# Substitutions in a minibinder against a peptidase U32 C-terminal domain-containing protein

The binder covers a patch of β-strands and adjoining loops on a bacterial peptidase family U32 C-terminal domain-containing protein. This surface mixes aromatic and aliphatic side chains with histidines and glutamates.

Target sequence: MIMADKKVGKVSHYYNHLGVAIIEVKSPFSVGDTLKFVKHGTGEELFQQAISSIQEEHKQLEKAAKGQSVGVKVDKIVHEGVEVYKI

Starting binder, 73 residues: GIEVLDVAPRPGHIYFIELKNKKTEHIFGVELKQTKEGIEVLLTFRSPGVTPKEAAEFIKRGKELVDEVEAQQ

Predicted structure:
């Protein structure tokens, strides 16, 4: 059975100078997972990235949990509203 | 001094603020919320090397910005 990619959250803000996307977490993901960033409304894939860093309150986390807002270092600019999937 | 890179207001009196310390070149992101009891720090993000003292300076500047914006509304 091929499983569809699971939505893990949505980008609520992007700190342009830090290169950090703030993700409202809807489903857990971990350091080492590959996340897919998708344009809101259209479903257009923007890029995929293996996640090397997850932060909450300047603390490094190994795992993001549902209900958290976490900072994730990303290599490309993401806009508020971008949807995030785990693949 | 601390340079303001961006101030992004959101519904609910929430502010995302990105700041730079010109001396250290460190960058700090802070999410602040204006409440009836004062300004609450929700989340912070910092470039490597930011000390607790420098973080406090960033937060103080962020709170001043929220005060200024709230006073204009």
């Amino acid at each position: 059975m091929i499983m569809a990619d699971k939505k893990v959250g949505k980008v609520s803000h992007y700190y342009n100078h830090l290169g950090v996307a703030i993700i409202e977490v809807k489903s857990p993901f971990s350091v080492g997972d590959t996340l897919k960033f998708v344009k809101h409304g259209t479903g257009e894939e923007l890029f995929q990235q293996a996640i090397s860093s997850i932060q909450e309150e300047h603390k490094q986390l190994e795992k993001a949990a549902k209900g958290q807002s976490v900072g994730v270092k990303v290599d490309k600019i993401v806009h508020e509203g971008v949807e995030v999937y785990k693949i | 001094g601390i340079e303001v890179l961006d101030v992004a207001p959101r519904p609910g009196h929430i502010y995302f603020i990105e700041l730079k310390n010109k001396k250290t070149e460190h960058i700090f992101g802070v999410e602040l919320k204006q409440t009836k009891e004062g300004i609450e720090v929700l989340l912070t993000f910092r470039s490597p090397g930011v000390t607790p003292k420098e973080a406090a300076e960033f937060i103080k500047r962020g709170k001043e910005l929220v005060d200024e914006v709230e006073a204009q509304q």

All structures and effects on binding described here come from computation, not experiment. Each mutant is made from and compared with the template, the best design up to that point. Substitutions are always in the binder.

## L43P

Once L43P is introduced, the binder is predicted to bind more tightly. In strand 4, leucine rests against target E57 and S69, whereas proline only grazes E57. Binder R10 gains a hydrogen bond to the target S12 backbone, but T44 loses its backbone bond with target H58. The contacts do not explain the gain, though proline may stiffen the strand. This mutant becomes the template.

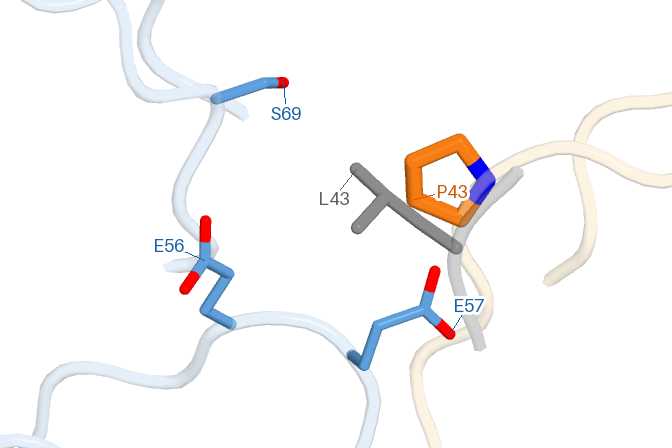
L43P beside target E56, E57 and S69, with the old side chain gray, the new one orange and target residues blue. Dashes in these pictures mark polar contacts in a single prediction; some don't hold up in repeat predictions, and the text doesn't count them.

## I27L+T44N

Adding I27L+T44N is expected to make little difference to binding. In strand 3, leucine covers target H17 and L18 as its isomer does. Binder N44 keeps threonine's side-chain hydrogen bond to target E57 but lacks its backbone bond. The template stays.

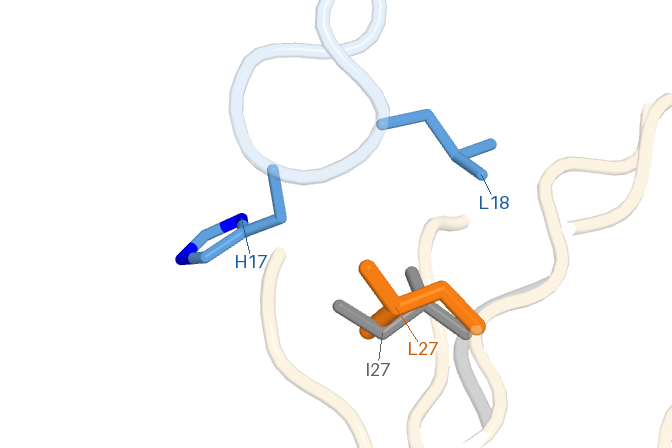
I27L beside target H17 and L18.

## F28H

Introducing F28H sharply decreases the predicted affinity. Both rings at this strand 3 position only brush the target, but binder F45 loses contact with target Y15 and I22 while gaining V20. The smaller, more polar ring may act indirectly, by unsettling nearby packing. It is not kept.

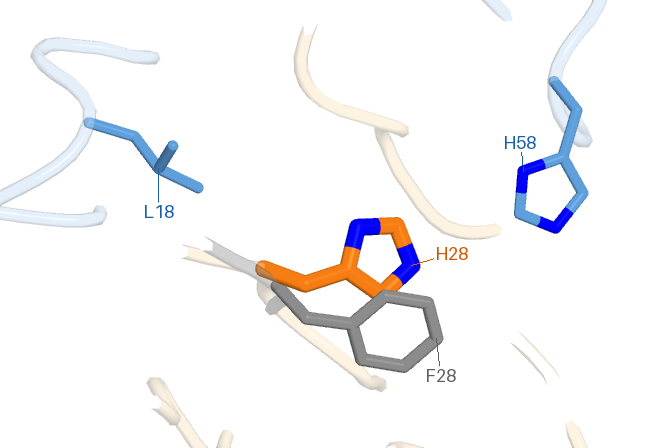
F28H beside target L18 and H58.

## R10K+R46Q

As modelled, the R10K+R46Q mutant binds more tightly than the template. In strand 1, lysine preserves the salt bridge to target E80 and hydrogen bond to H13, trading the S12 bond for packing on H13. In strand 4, Q46 lies against target H58 as arginine does, but adds a hydrogen bond to it and a backbone bond to target Q55. These bonds may help, although neither substitution is tested alone. Both are carried forward.

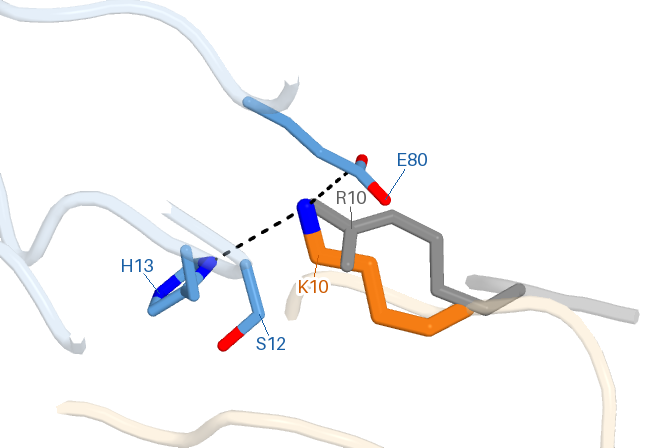
R10K beside target S12, H13 and E80.

## I27L+F45Y

The I27L+F45Y mutant is predicted to bind more avidly than the template. Binder L27 again matches isoleucine's contacts. Y45 retains phenylalanine's packing against target L18, V20, Q55 and G71, and its hydroxyl reaches target S53. That added hydrogen bond is a plausible cause, but the pair is not separated. Both join the template.

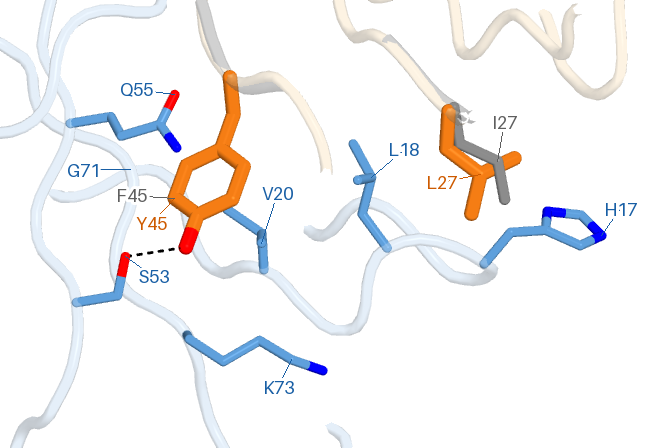
F45Y and I27L beside target H17, L18, V20, S53, Q55, G71 and K73.

## A8G+K10E

Introduced together, A8G+K10E is a large predicted setback. Binder position 8 only skims target H13 either way. At position 10, glutamate gives up the H13 contacts and replaces the salt bridge with a like charge near target E80, suggesting repulsion. The template is retained.

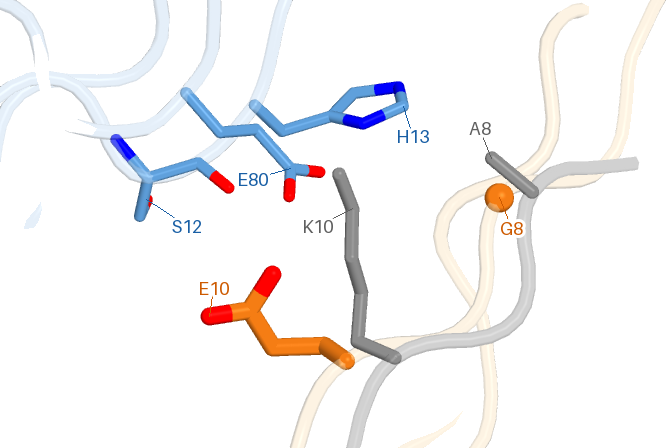
K10E and A8G beside target S12, H13 and E80.

## T44N

Once T44N is introduced alone, the modelled binder becomes much weaker. Threonine packs against and hydrogen-bonds to target Y15, whereas asparagine bonds to target H58 instead, keeping the backbone link there. Binder K10 also leaves target H13. On this template, the H58 bond seems a poor exchange for Y15, and the substitution is dropped.

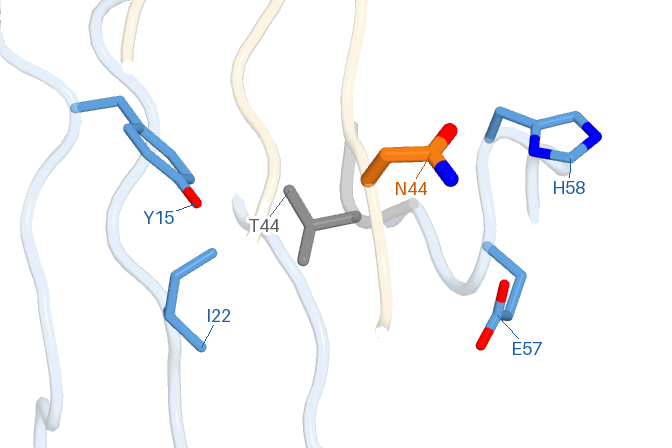
T44N beside target Y15, I22, E57 and H58.

## L5N+F28M

Adding L5N+F28M is expected to make binding much weaker. Binder N5 still meets target H17, though with a polar group in place of leucine's hydrocarbon. Flexible M28 loses phenylalanine's packing against target H58 and merely brushes L18. Either change could be responsible, and neither is kept.

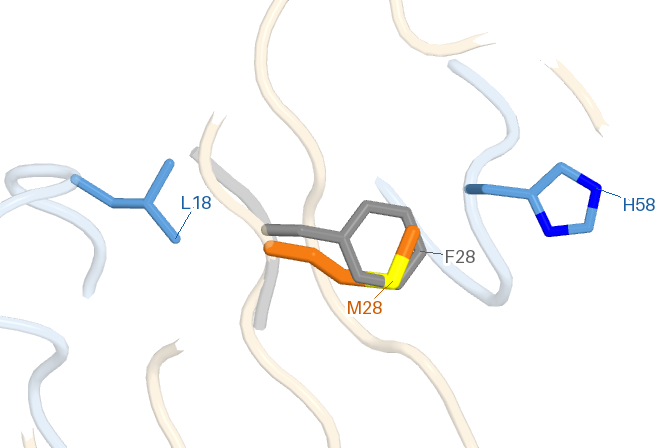
F28M beside target L18 and H58.

## F16Y+E18W

Introducing F16Y+E18W greatly decreases the computed affinity and leaves no reliable bound structure. In the template's strand 2, F16 lies against target H13, Y15 and I22, while E18 hydrogen-bonds to the backbone of target N16, H17 and L18. Bulky tryptophan probably cannot replace a carboxylate there, and the role of F16Y is unresolved. The template stands.

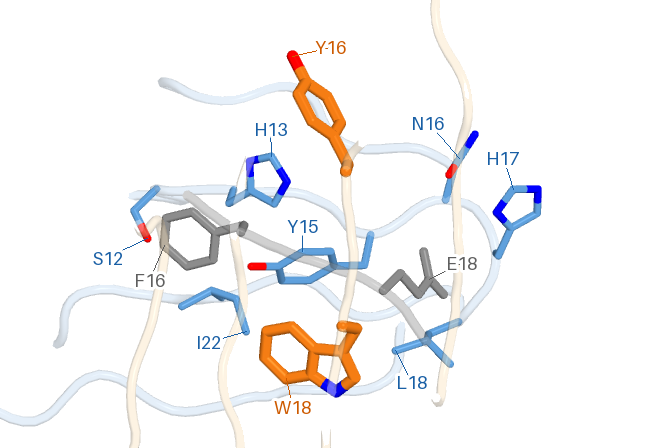
E18W and F16Y beside target S12, H13, Y15, N16, H17, L18 and I22.

## A8G+K10L

The A8G+K10L mutant is predicted to bind less tightly than the template. Binder G8 makes no lasting contact. L10 packs against target H13 but cannot hydrogen-bond to it or pair with target E80. The loss is smaller than with A8G+K10E, consistent with a missing attraction costing less than a repulsion. The pair is discarded.

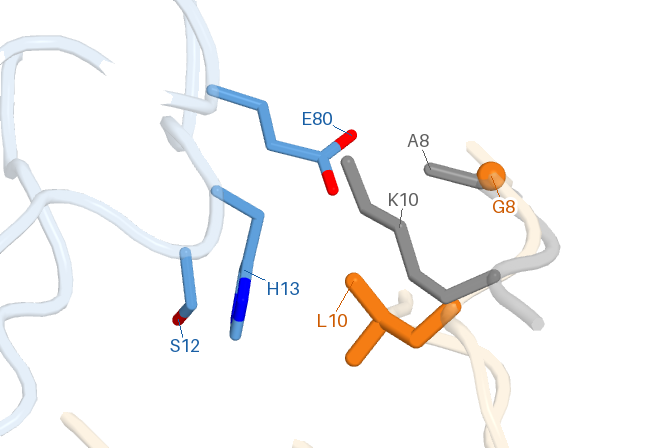
K10L and A8G beside target S12, H13 and E80.

## K10L+T44I

The K10L+T44I mutant is expected to bind far less avidly than the template. Here binder L10 holds neither target H13 nor E80. I44 keeps the backbone bond with target H58 but, lacking threonine's hydroxyl, loses the bond to target Y15, along with the packing. Removing both polar groups may explain the drop. Neither substitution is retained.

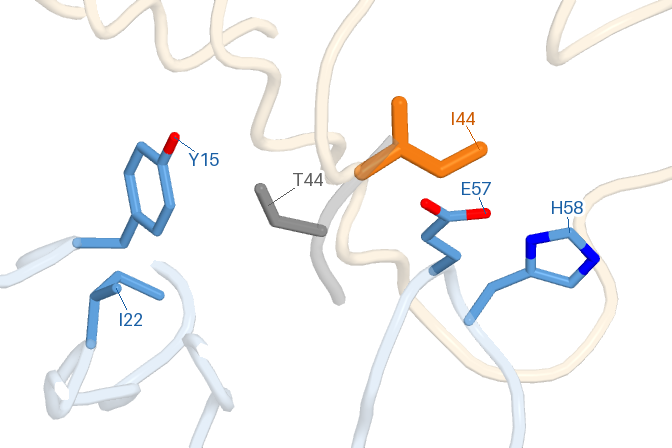
T44I beside target Y15, I22, E57 and H58.

## P43Q+Y45F

In this binder, P43Q+Y45F is a major computed setback. Q43 exchanges proline's packing against target E57 and H58 for a hydrogen bond to the E57 backbone. F45 loses the bond to target S53 and shifts from L18 and V20 toward Y15 and I22. Either loss may matter, and the template is unchanged.

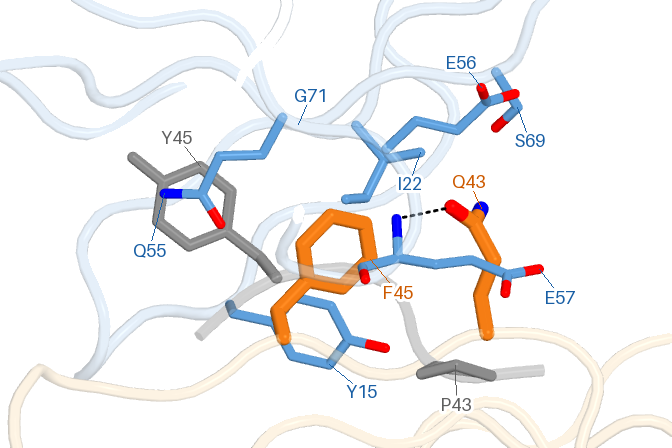
Y45F and P43Q beside target Y15, I22, Q55, E56, E57, S69 and G71.

## K10D+Q46D

Once K10D+Q46D is introduced, predicted binding becomes far weaker. Binder D10 loses target H13 and puts a negative charge near target E80. D46 stays against target H58, but its side chain bonds to target Q55 instead, and binder T44 loses its hold on target Y15 and H58. Repulsion again seems likely to contribute. Both are set aside.

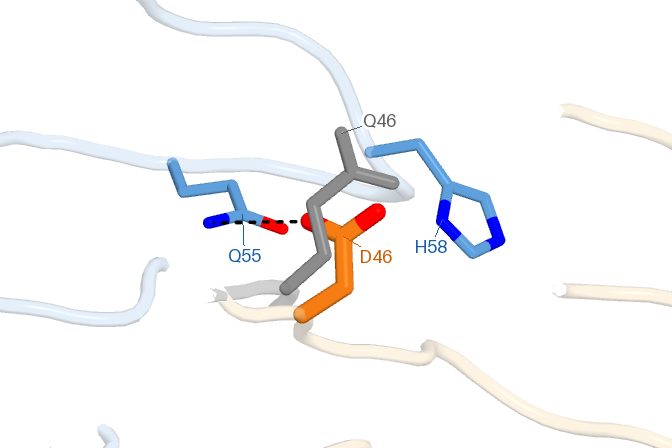
Q46D beside target Q55 and H58.

## P43A+T44N

Adding P43A+T44N is expected to weaken binding greatly. Alanine only grazes target E57, where proline packs against both E57 and H58, and binder N44 again loses target Y15. Since T44N alone is already costly on this template, the share of P43A is unknown. The pair is not adopted.

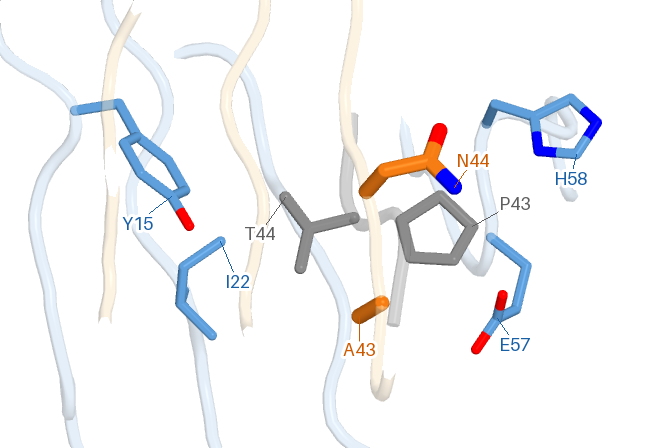
T44N and P43A beside target Y15, I22, E57 and H58.

## F28Y+T44N+V69L

Introducing F28Y+T44N+V69L increases the predicted affinity. Binder Y28 keeps its ring against target H58 and adds a hydrogen bond to it. N44 now maintains the Y15 contacts and reaches target I22, giving up the backbone bond with H58, while binder P43 gains one with target E57. Helix position 69 makes no lasting contact with either side chain, and binder K10 leaves target H13.

The effect of asparagine thus appears to depend on its neighbors, perhaps because Y28 now engages target H58. No single substitution can be credited, and all three enter the template.

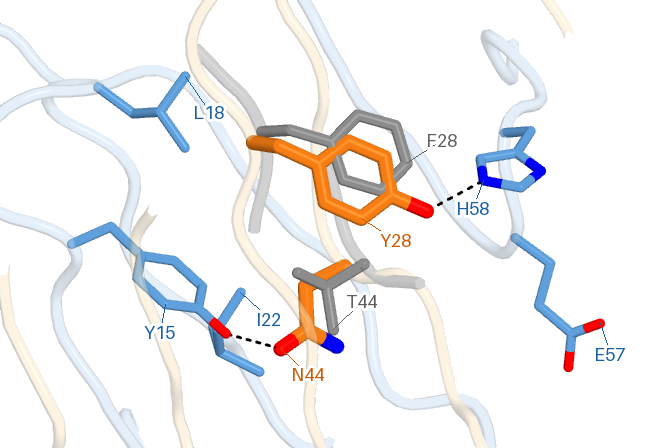
T44N and F28Y beside target Y15, L18, I22, E57 and H58.

## L5F

As modelled, the L5F mutant binds far less tightly than the template. Phenylalanine meets target H17 as leucine does, but binder E18 loses its hydrogen bond to the H17 side chain. The larger ring may disturb this loop, though the contacts only partly explain so large a drop. Leucine stays.

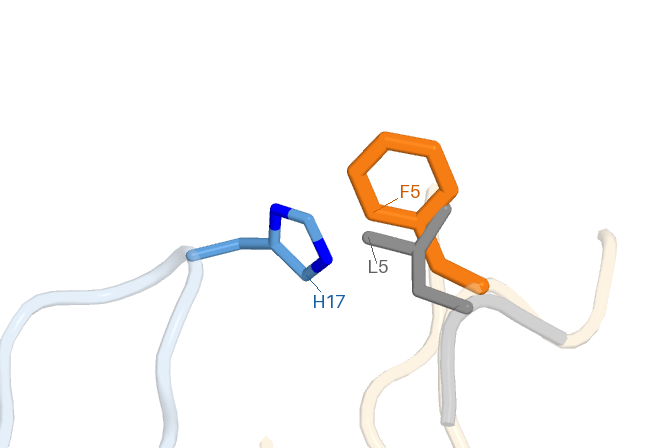
L5F beside target H17.

## E18K

The E18K mutant is predicted to bind far less avidly, and no dependable bound structure emerges. Glutamate can accept hydrogen bonds from the backbone amides of target N16, H17 and L18, whereas lysine's charged amine cannot. This single substitution suggests that the carboxylate anchors the binder. Glutamate is retained.

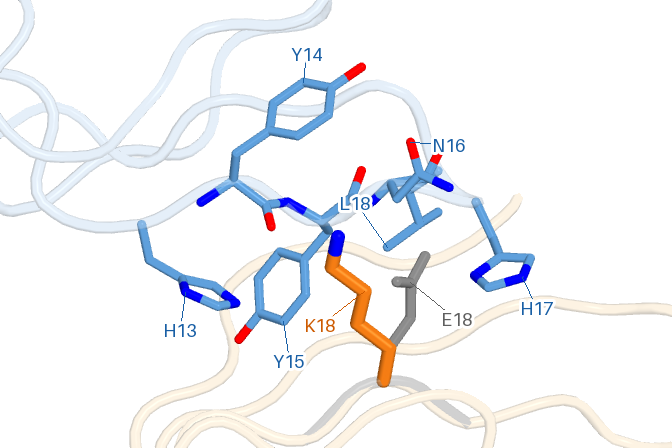
E18K, laid onto the template's pose, beside target H13, Y14, Y15, N16, H17 and L18.

## Y45Q

Introduced alone, Y45Q is a large predicted setback. Glutamine keeps target V20 and Q55, reaches Y15 and I22, and bonds to the Q55 backbone, but loses L18, G71 and the S53 bond. Binder Y28 also leaves target H58. A flexible amide apparently cannot replace the broad ring, so tyrosine remains.

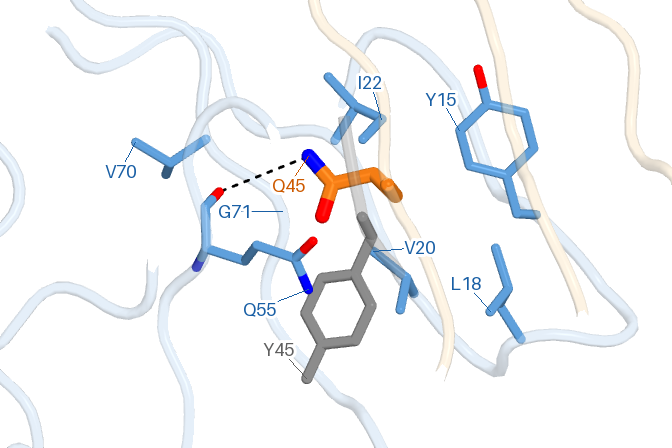
Y45Q beside target Y15, L18, V20, I22, Q55, V70 and G71.

## Final design

The best design carries R10K+I27L+F28Y+L43P+T44N+F45Y+R46Q+V69L. It has a confidently modelled interface and is predicted to bind far better than the starting binder.

Final sequence: GIEVLDVAPKPGHIYFIELKNKKTEHLYGVELKQTKEGIEVLPNYQSPGVTPKEAAEFIKRGKELVDELEAQQ

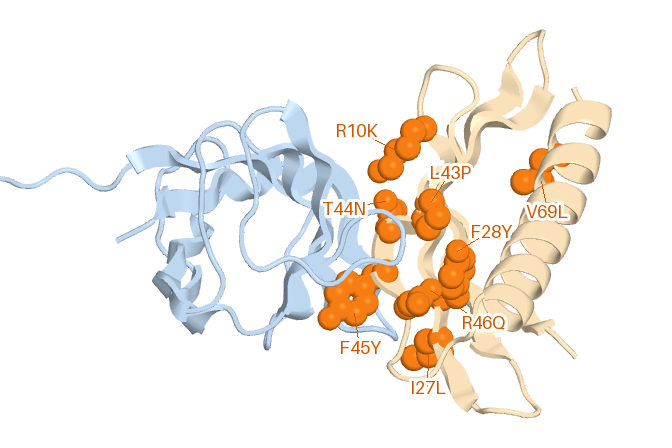
The final complex, with the target pale blue, the binder pale orange and side chains that differ from the start as orange spheres.

## What the target wants from a binder

Along the target's H13 to L18 stretch, the predictions favor a glutamate at binder position 18 that grips the loop backbone. Around it, binder L5 and L27 cover target H17, and binder F16 lies against target H13 and Y15. Binder position 10 favors a positive charge facing target E80.

Across the rest of the site, the predictions favor tyrosine at binder position 45, packing on target L18, V20, Q55 and G71 and bonding to S53. Target H58 is best served by a ring and hydrogen-bonding groups, supplied by binder Y28 and Q46, with binder P43 against target E57. Binder position 44 suits a small polar side chain that reaches target Y15, with the choice of threonine or asparagine depending on its surroundings.

The models argue against lysine at binder position 18, phenylalanine at 5, histidine at 28 and glutamine at 45. On the evidence of paired substitutions, they also disfavor tryptophan at 18 and acidic or nonpolar residues at 10.